# Side-chain substitutions in a minibinder against a bacterial protein

The target was a bacterial pyridoxamine 5'-phosphate oxidase putative domain-containing protein.

Target sequence: MIPERTFEVITAGFGHVGSASNDKIPTHTDSLGASMKPDKDEVTFFVRESLSQQVLANLEENGRATVFTGVASHEAYQFKGHFLEARELTEDELQASSKNRTYFIEVMSEMGLPRPAVERLFGVAPDIGITIKIEEIFVQTPGPDAGSKLPF

Starting binder sequence: MNFREVLEKAIEKAKKGELEEKAKEIARIAYTMVDKEFGALYIFMEDGDGVIYRDEDDNLFVKYEIEDKEVEKKL

Computed backbone of the complex, before any changes:
């Protein structure tokens, strides 16, 4: 099962859903939140559909996904897995994303990053979720352990 | 280091070797991920993000975005 600390980073974090076409042309889209049930190996990453068309096409084509998620403390992970579905987000997921994005904008602004830039990145509301069955987890926190595979 | 400096370092390392090996060096100083099946090294920073990749013909490319300007070129 996904480790408890990794679960906390997934649910509070932001990142990128990565994909590639069968011709090996990579594309990614912003992950603006995520949800999962405890003790599950499936994660739904929140994205904006209008910005994610090529990622969705790639996932429909070959099912392979690689996802980066991190939090303001710089703790970060990479998840590899296969695509299960794309679906509309629930109201609870929309509210969770909105709350977490608002908090993150304030934290980054207080750290001195230009607010218009932070708002461009995190002010976009997601509308769909991409559900991935997680097969591998890697530490991506900057430092000597970056790239290390976690037992899973 | 800023995104441009990290990206240039990553490009030079990618020209000399496999992306996965070079990803570990960059991951110490920037948010990265690598996918060997995709042949891609992604770099994410506050002032830009990009991906260095090899296509099925082993050509090396970079795509990146700085201040909403997107660039794609063959290396």
């Amino acid at each position: 099962m996904i480790p408890e600390r990794t679960f906390e980073v997934i649910t509070a974090g932001f990142g990128h859903v990565g994909s590639a076409s069968n011709d090996k042309i990579p594309t990614h889209t912003d992950s603006l939140g995520a949800s999962m049930k405890p003790d599950k190996d499936e994660v739904t990453f929140f994205v904006r559909e209008s910005l994610s068309q090529q990622v969705l096409a790639n996932l429909e084509e070959n099912g392979r996904a690689t996802v980066f998620t991190g939090v303001a403390s710089h703790e970060a992970y990479q998840f590899k897995g296969h695509f299960l579905e794309a679906r509309e987000l629930t109201e609870d997921e929309l509210q969770a994303s909105s709350k977490n994005r608002t908090y993150f904008i304030e934290v980054m602004s207080e750290m001195g990053l230009p607010r218009p830039a932070v708002e461009r990145l995190f002010g976009v509301a997601p509308d769909i979720g991409i559900t991935i069955k997680i097969e591998e987890i890697f530490v991506q926190t900057p430092g000597p352990d970056a790239g290390s595979k976690l037992p899973f | 280091m800023n995104f441009r400096e990290v990206l240039e370092k990553a490009i030079e390392k990618a020209k000399k070797g496999e992306l996965e090996e070079k990803a570990k060096e960059i991951a110490r100083i920037a948010y990265t991920m690598v996918d060997k099946e995709f042949g891609a090294l992604y770099i994410f920073m506050e002032d830009g993000d990009g991906v260095i990749y090899r296509d099925e013909d082993d050509n090396l490319f970079v795509k990146y975005e700085i201040e909403d300007k997107e660039v794609e070129k063959k290396l």

All structures and binding changes described here were predicted by computation rather than observed in experiments.

1. The first variant carried Y42F, in the binder's second strand. The tyrosine lay against target P26 and H28 and hydrogen-bonded to the backbone of target S19. The substitution was predicted to impair binding, so the starting design remained the running best. The variant could not be placed on the target with confidence. Phenylalanine keeps the ring but lacks the hydroxyl, which suggested that the hydrogen bond mattered in this design.

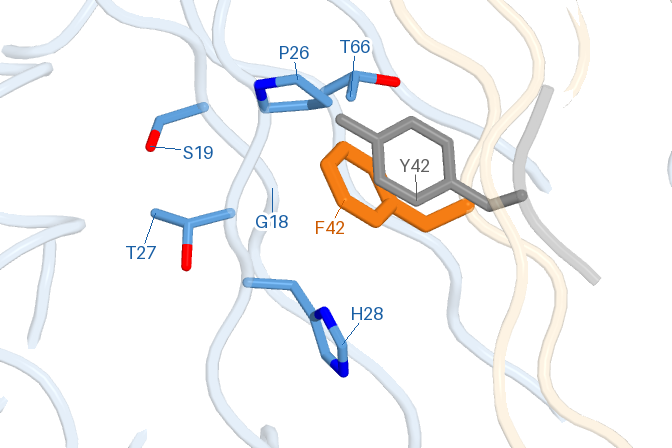
Y42F near target S19, P26 and H28, with the old side chain in gray, the new one in orange and target residues in blue. The close-ups each come from a single predicted structure, whose polar contacts are dashed; the text follows the consensus of the predictions, so the two can differ.

2. V34M and R54G were made together. Binder V34, in the first strand, formed a backbone hydrogen bond to target Q78, while R54, in the third, only grazed target K24. The pair ranked lower and was dropped. No reliable binding geometry emerged. Glycine may have loosened the strand by making its backbone more flexible, but the effects of the two substitutions could not be separated.

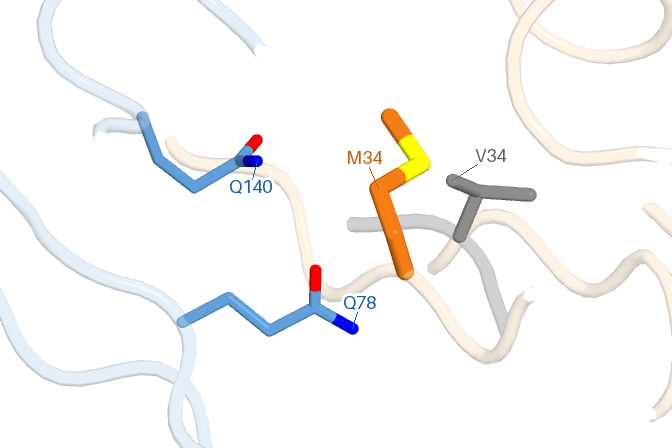
V34M, shown with target Q78 and Q140.

3. A27I enlarged an alanine in the binder's second helix that lightly touched target Q140, P142, G143 and A146. Predicted affinity decreased, and alanine stayed. The modelled complex was too uncertain to reveal new contacts, though a bulky, branched side chain may have been hard to fit so close to this target loop.

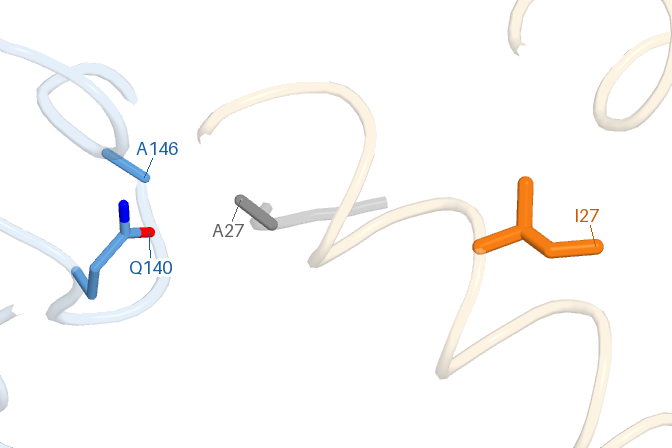
A27I laid onto the earlier design's pose, beside target Q140 and A146.

4. Y31P changed the loop leading into the binder's first strand, where the tyrosine rested on target F68, H74 and P142 and hydrogen-bonded to H74. This variant ranked far higher and became the running best. Proline kept only the contact with F68. Elsewhere, binder D35 gained a hydrogen bond to target T66, and binder E37 a salt bridge with target K80. Binder Y42 settled against T66 and lost its bond to the target S19 backbone. Proline's restricted backbone may have seated the neighboring strand better, outweighing the loss of the tyrosine's own contacts.

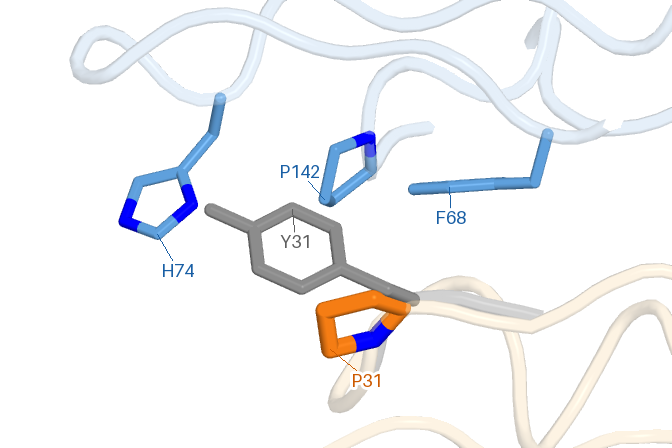
Y31P, shown with target F68, H74 and P142.

5. Y53F removed the hydroxyl from a third-strand tyrosine that leaned on target P26. Predicted affinity was essentially unchanged, and the substitution was not kept. The phenylalanine covered target I25 as well as P26, suggesting that the ring did the useful work on this nonpolar patch.

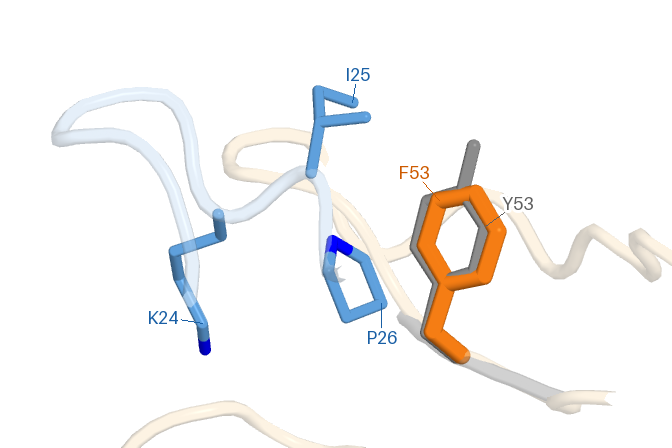
Y53F beside target K24, I25 and P26.

6. V34Y put an aromatic residue at the first-strand position whose backbone hydrogen-bonded to target Q78. It came out ahead in the prediction and joined Y31P in the running best. The backbone bond persisted, and the new contacts arose elsewhere: binder R28 met target G143, binder M33 reached target Q140, and binder Y42 regained its bond to target S19. Since the new ring made no contact with the target, the benefit was probably indirect, perhaps through the way the strand sat.

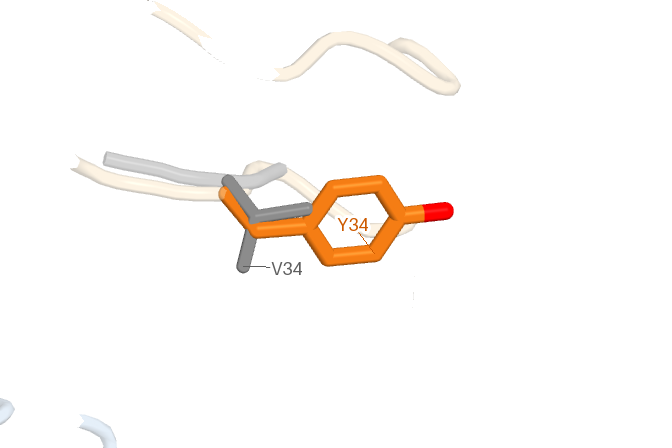
V34Y, with no target residue close enough to be drawn.

7. T32V exchanged a hydroxyl for a methyl group in the first strand, where threonine brushed target F68 and Q140. The change was computed to be unfavorable and was set aside. Valine made the same faint contacts, so these did not explain the result. With the two side chains so alike in shape, threonine's polarity may have mattered.

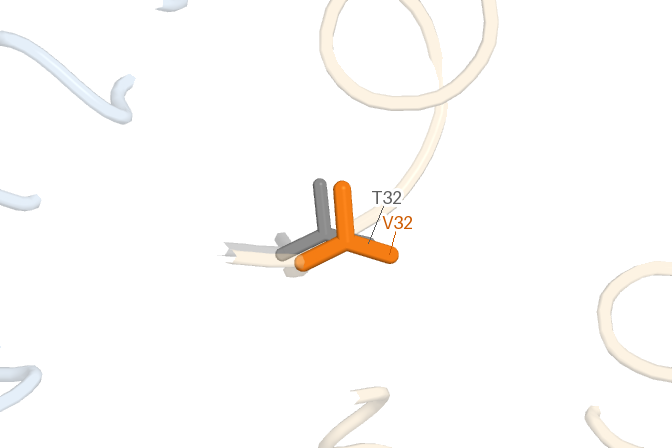
T32V, with no target residue near enough to appear.

8. R54K swapped one positive side chain for another at the third-strand position that skimmed target K24. The variant ranked about level with the running best, which kept its arginine. Lysine had no consistent contact with the target, implying that the arginine's light touch contributed little.

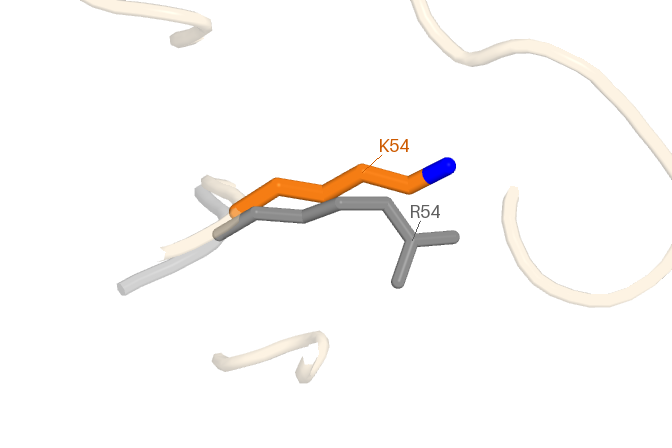
R54K, with no target residue within drawing range.

9. E46S shortened a binder loop residue that lay against target M108. The prediction hardly moved, and glutamate was retained. Serine only grazed target L121, and binder Y42 lost its hydrogen bond to the target S19 backbone. Neither that bond nor the contact with M108 appeared essential in this background.

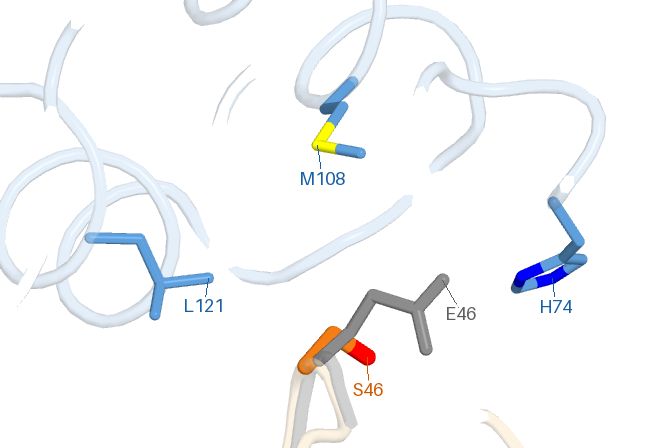
E46S, shown with target H74, M108 and L121.

10. T32M placed a long, flexible side chain where threonine made glancing contact with target F68 and Q140. It came out behind in the prediction and was not carried forward. Methionine touched the same residues just as lightly. Binder E56 gained packing and a backbone-to-backbone hydrogen bond with target D23, while binder M33 lost target Q140. Two differently shaped nonpolar replacements had now ranked lower, consistent with a preference for threonine's small, polar side chain.

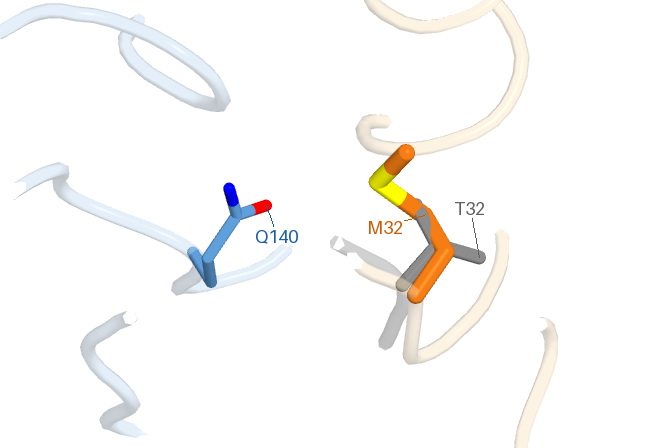
T32M near target Q140.

11. A14V altered a residue in the binder's first helix that had no lasting contact with the target. It was computed to be roughly neutral, leaving the running best as it was. Valine also stayed clear of the target, and the fold apparently tolerated the extra bulk.

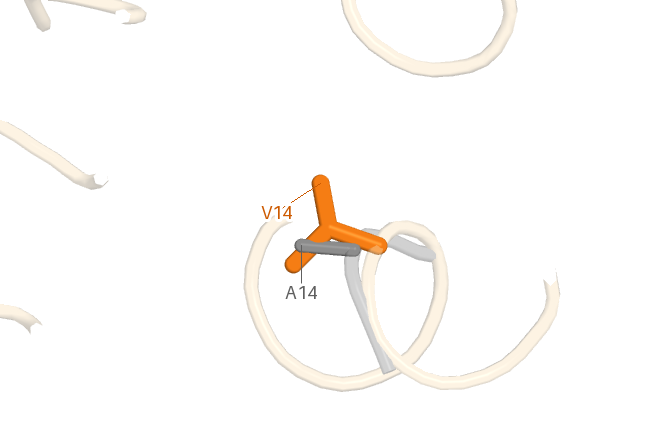
A14V, with no target residue close enough to show.

12. F44L replaced a second-strand ring that sat against target H16, H28 and F68. Predicted affinity stayed about the same, and phenylalanine remained. Leucine held on to H16 and F68 but lost H28, which gained a hydrogen bond from binder D49. Binder E56 also came to rest on target D23. A smaller hydrophobic residue seemed adequate, possibly because these other contacts compensated.

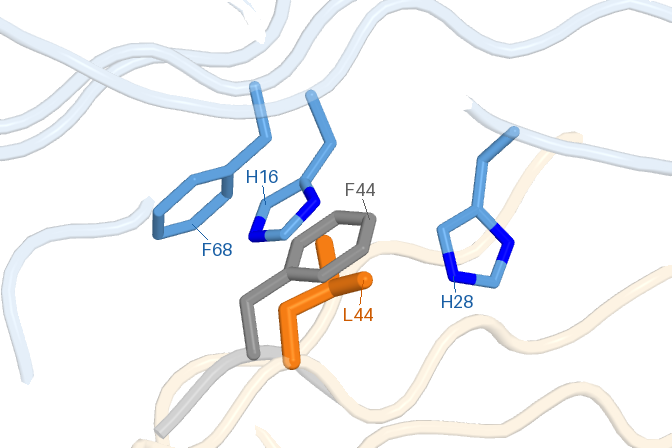
F44L beside target H16, H28 and F68.

13. Y42F and E56K were combined. Binder Y42 contacted target P26, H28 and T66 and hydrogen-bonded to the S19 backbone, while E56, in a binder loop, held its negative charge near target D23. The pair was predicted to improve binding, and both substitutions entered the running best. F42 preserved the ring contacts without the hydrogen bond, and K56 packed against D23 and formed a backbone-to-backbone hydrogen bond with it. Binder K24 also reached target G147, while binder F38 lost target A65. Relief of charge repulsion was a plausible reason for the gain. However, E56K was never tried alone, and Y42F alone had ranked lower in a different background, so neither could take sole credit.

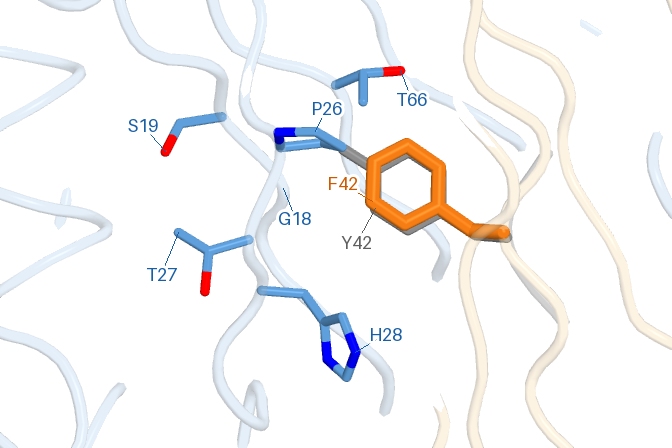
Y42F, shown with target S19, P26, H28 and T66.

14. F38S put a small polar residue in the loop between the binder's first two strands, where phenylalanine nestled against target S19, A20, R64 and T66. Predicted affinity decreased sharply, and the variant was discarded. Serine just brushed target A20 and K24. Packing was also lost between binder K24, M33 and D35 and target G147, Q140 and T66, respectively. Binder T32 gained a backbone hydrogen bond to Q140 and binder F42 met target T27, but these apparently could not make up for the surface the ring had covered.

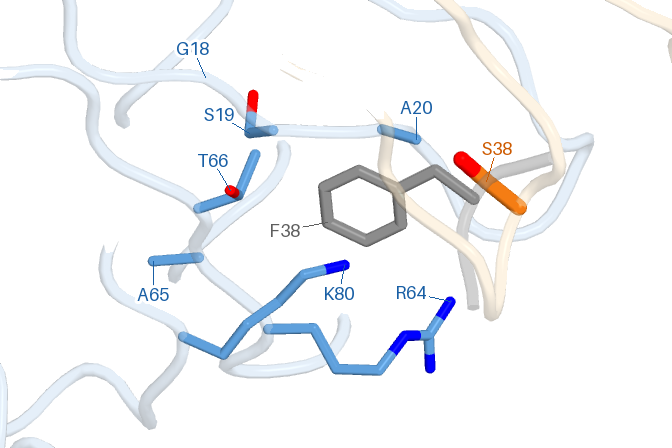
F38S among target S19, A20, R64 and T66.

15. F38Y added a hydroxyl to the same ring on target S19, A20, R64 and T66. This variant ranked far lower, so phenylalanine stayed. Tyrosine retained those contacts and added a hydrogen bond to the target R64 backbone, while binder M33 lost target Q140. The contacts did not account for so large a drop. One possibility was that fitting a hydroxyl into this site, and stripping away its water, cost more than the new bond returned.

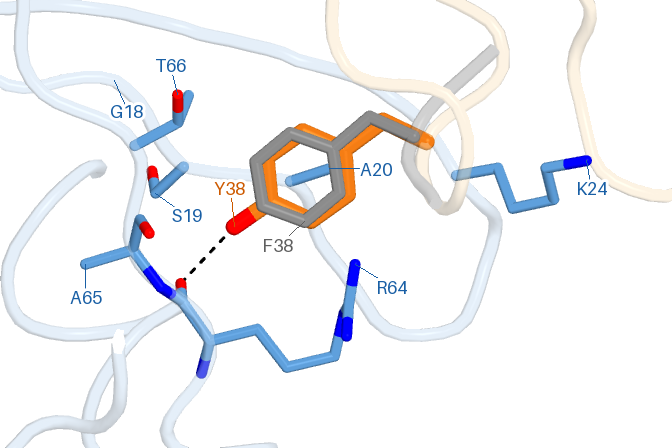
F38Y, shown with target S19, A20, R64 and T66.

16. L19I and P31N came as a pair. L19, in the binder's second helix, had no stable target contact, and binder P31 rested on target F68. The combination was computed to be unfavorable and was not adopted. I19 remained off the interface and N31 still touched F68, but binder K24, M33 and F42 lost their respective contacts with target G147, Q140 and T66. This fitted the idea that proline's rigidity helped position the binder, although L19I might also have disturbed the fold.

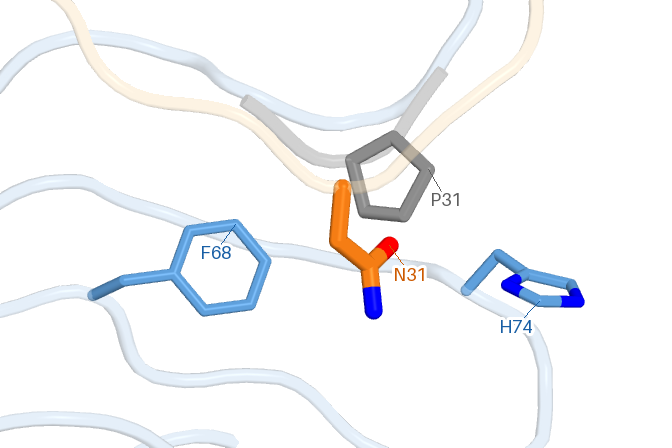
P31N near target F68 and H74.

17. F38N introduced an amide in place of the ring that covered target S19, A20, R64 and T66. It was predicted to impair binding severely, and the running best stood. Asparagine kept only A20. Binder R28 gained packing and a hydrogen bond with target P144, and binder T32 a backbone bond to target Q140. Meanwhile, binder K24 and M33 lost target G147 and Q140, and binder D35 lost its hydrogen bond to T66. All three replacements at position 38 were more polar than phenylalanine, pointing to a site that favored a fully nonpolar ring.

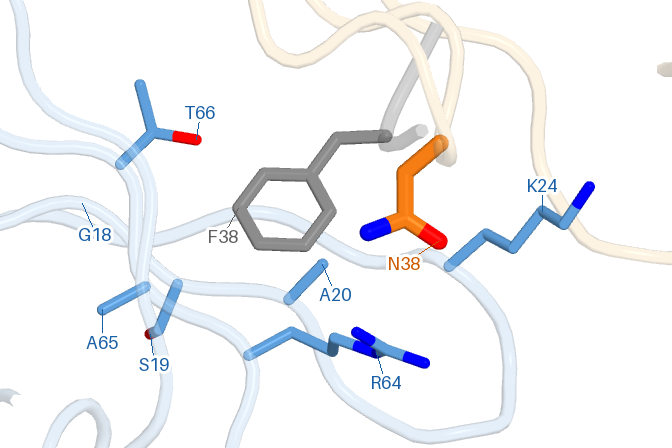
F38N beside target S19, A20, R64 and T66.

18. D55E and K63T changed the binder's third and fourth strands. D55 lightly touched target D23 and K24, and K63 had no persistent target contact. The variant came out far behind in the prediction and was dropped. Neither new residue engaged the target steadily. Binder E37 gained a backbone hydrogen bond to target K24, but binder R28 lost its packing and backbone bond with target G143, and binder M33 lost target Q140. These indirect changes hinted at a shift in the binder's sheet or its seating, though the size of the drop and each substitution's share remained unexplained.

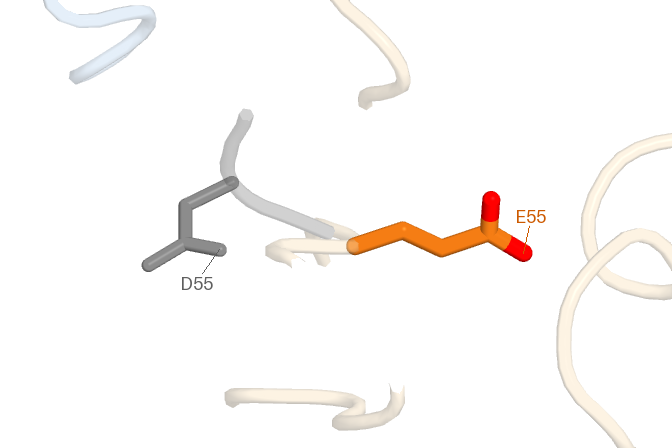
D55E, with the old binder laid onto the new pose and no target residue close enough to be drawn.

The best design overall was variant 13, which carried Y31P, V34Y, Y42F and E56K. It ranked far higher than the starting design, and its interface was predicted with confidence.

Final binder sequence: MNFREVLEKAIEKAKKGELEEKAKEIARIAPTMYDKEFGALFIFMEDGDGVIYRDKDDNLFVKYEIEDKEVEKKL

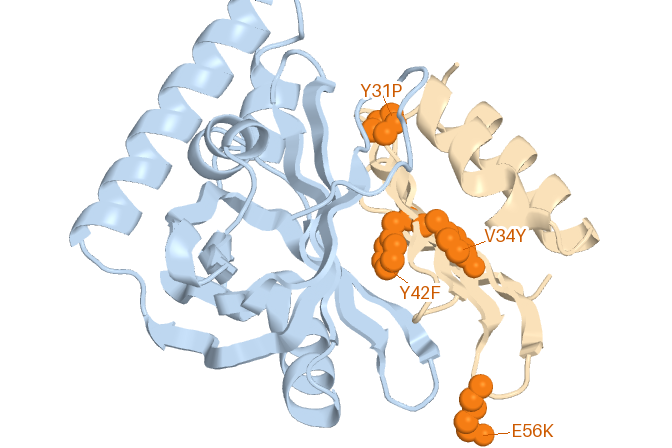
The whole final complex, with the target in pale blue, the binder in pale orange and side chains that differ from the start as orange spheres.

Against this target, the predictions favored a hydrophobic binder sheet laid across the target's strands. Binder M33 covered target T66, V67, F68, Q78 and Q140. Binder F42 and F44 spanned target H16, P26, H28, T66 and F68, while binder A40, V51 and Y53 gathered around P26. Parts of this surface had some latitude, since leucine served about as well at 44 and phenylalanine at 53. The clearest requirement was phenylalanine at binder position 38, against target S19, A20, R64 and T66.

Around that surface, the favored design matched the target's charges. Binder D35 and E37 paired with target K80, E37 also paired with target R64, and lysine replaced glutamate at 56 near target D23, a change tested only together with Y42F. Backbone hydrogen bonds tied binder positions 28, 34 and 56 to target G143, Q78 and D23. The predictions also preferred proline at 31, threonine at 32 and tyrosine at 34, probably for how they positioned the first strand.

The changes to avoid, by these predictions, were a more polar residue at binder position 38, even tyrosine, along with isoleucine at 27 and valine or methionine at 32. The pairs V34M with R54G, L19I with P31N, and especially D55E with K63T were also disfavored, as was Y42F alone in the starting design. A residue's own contacts were an incomplete guide: proline at 31 touched less of the target and ranked far higher, while tyrosine at 38 added a hydrogen bond and ranked far lower.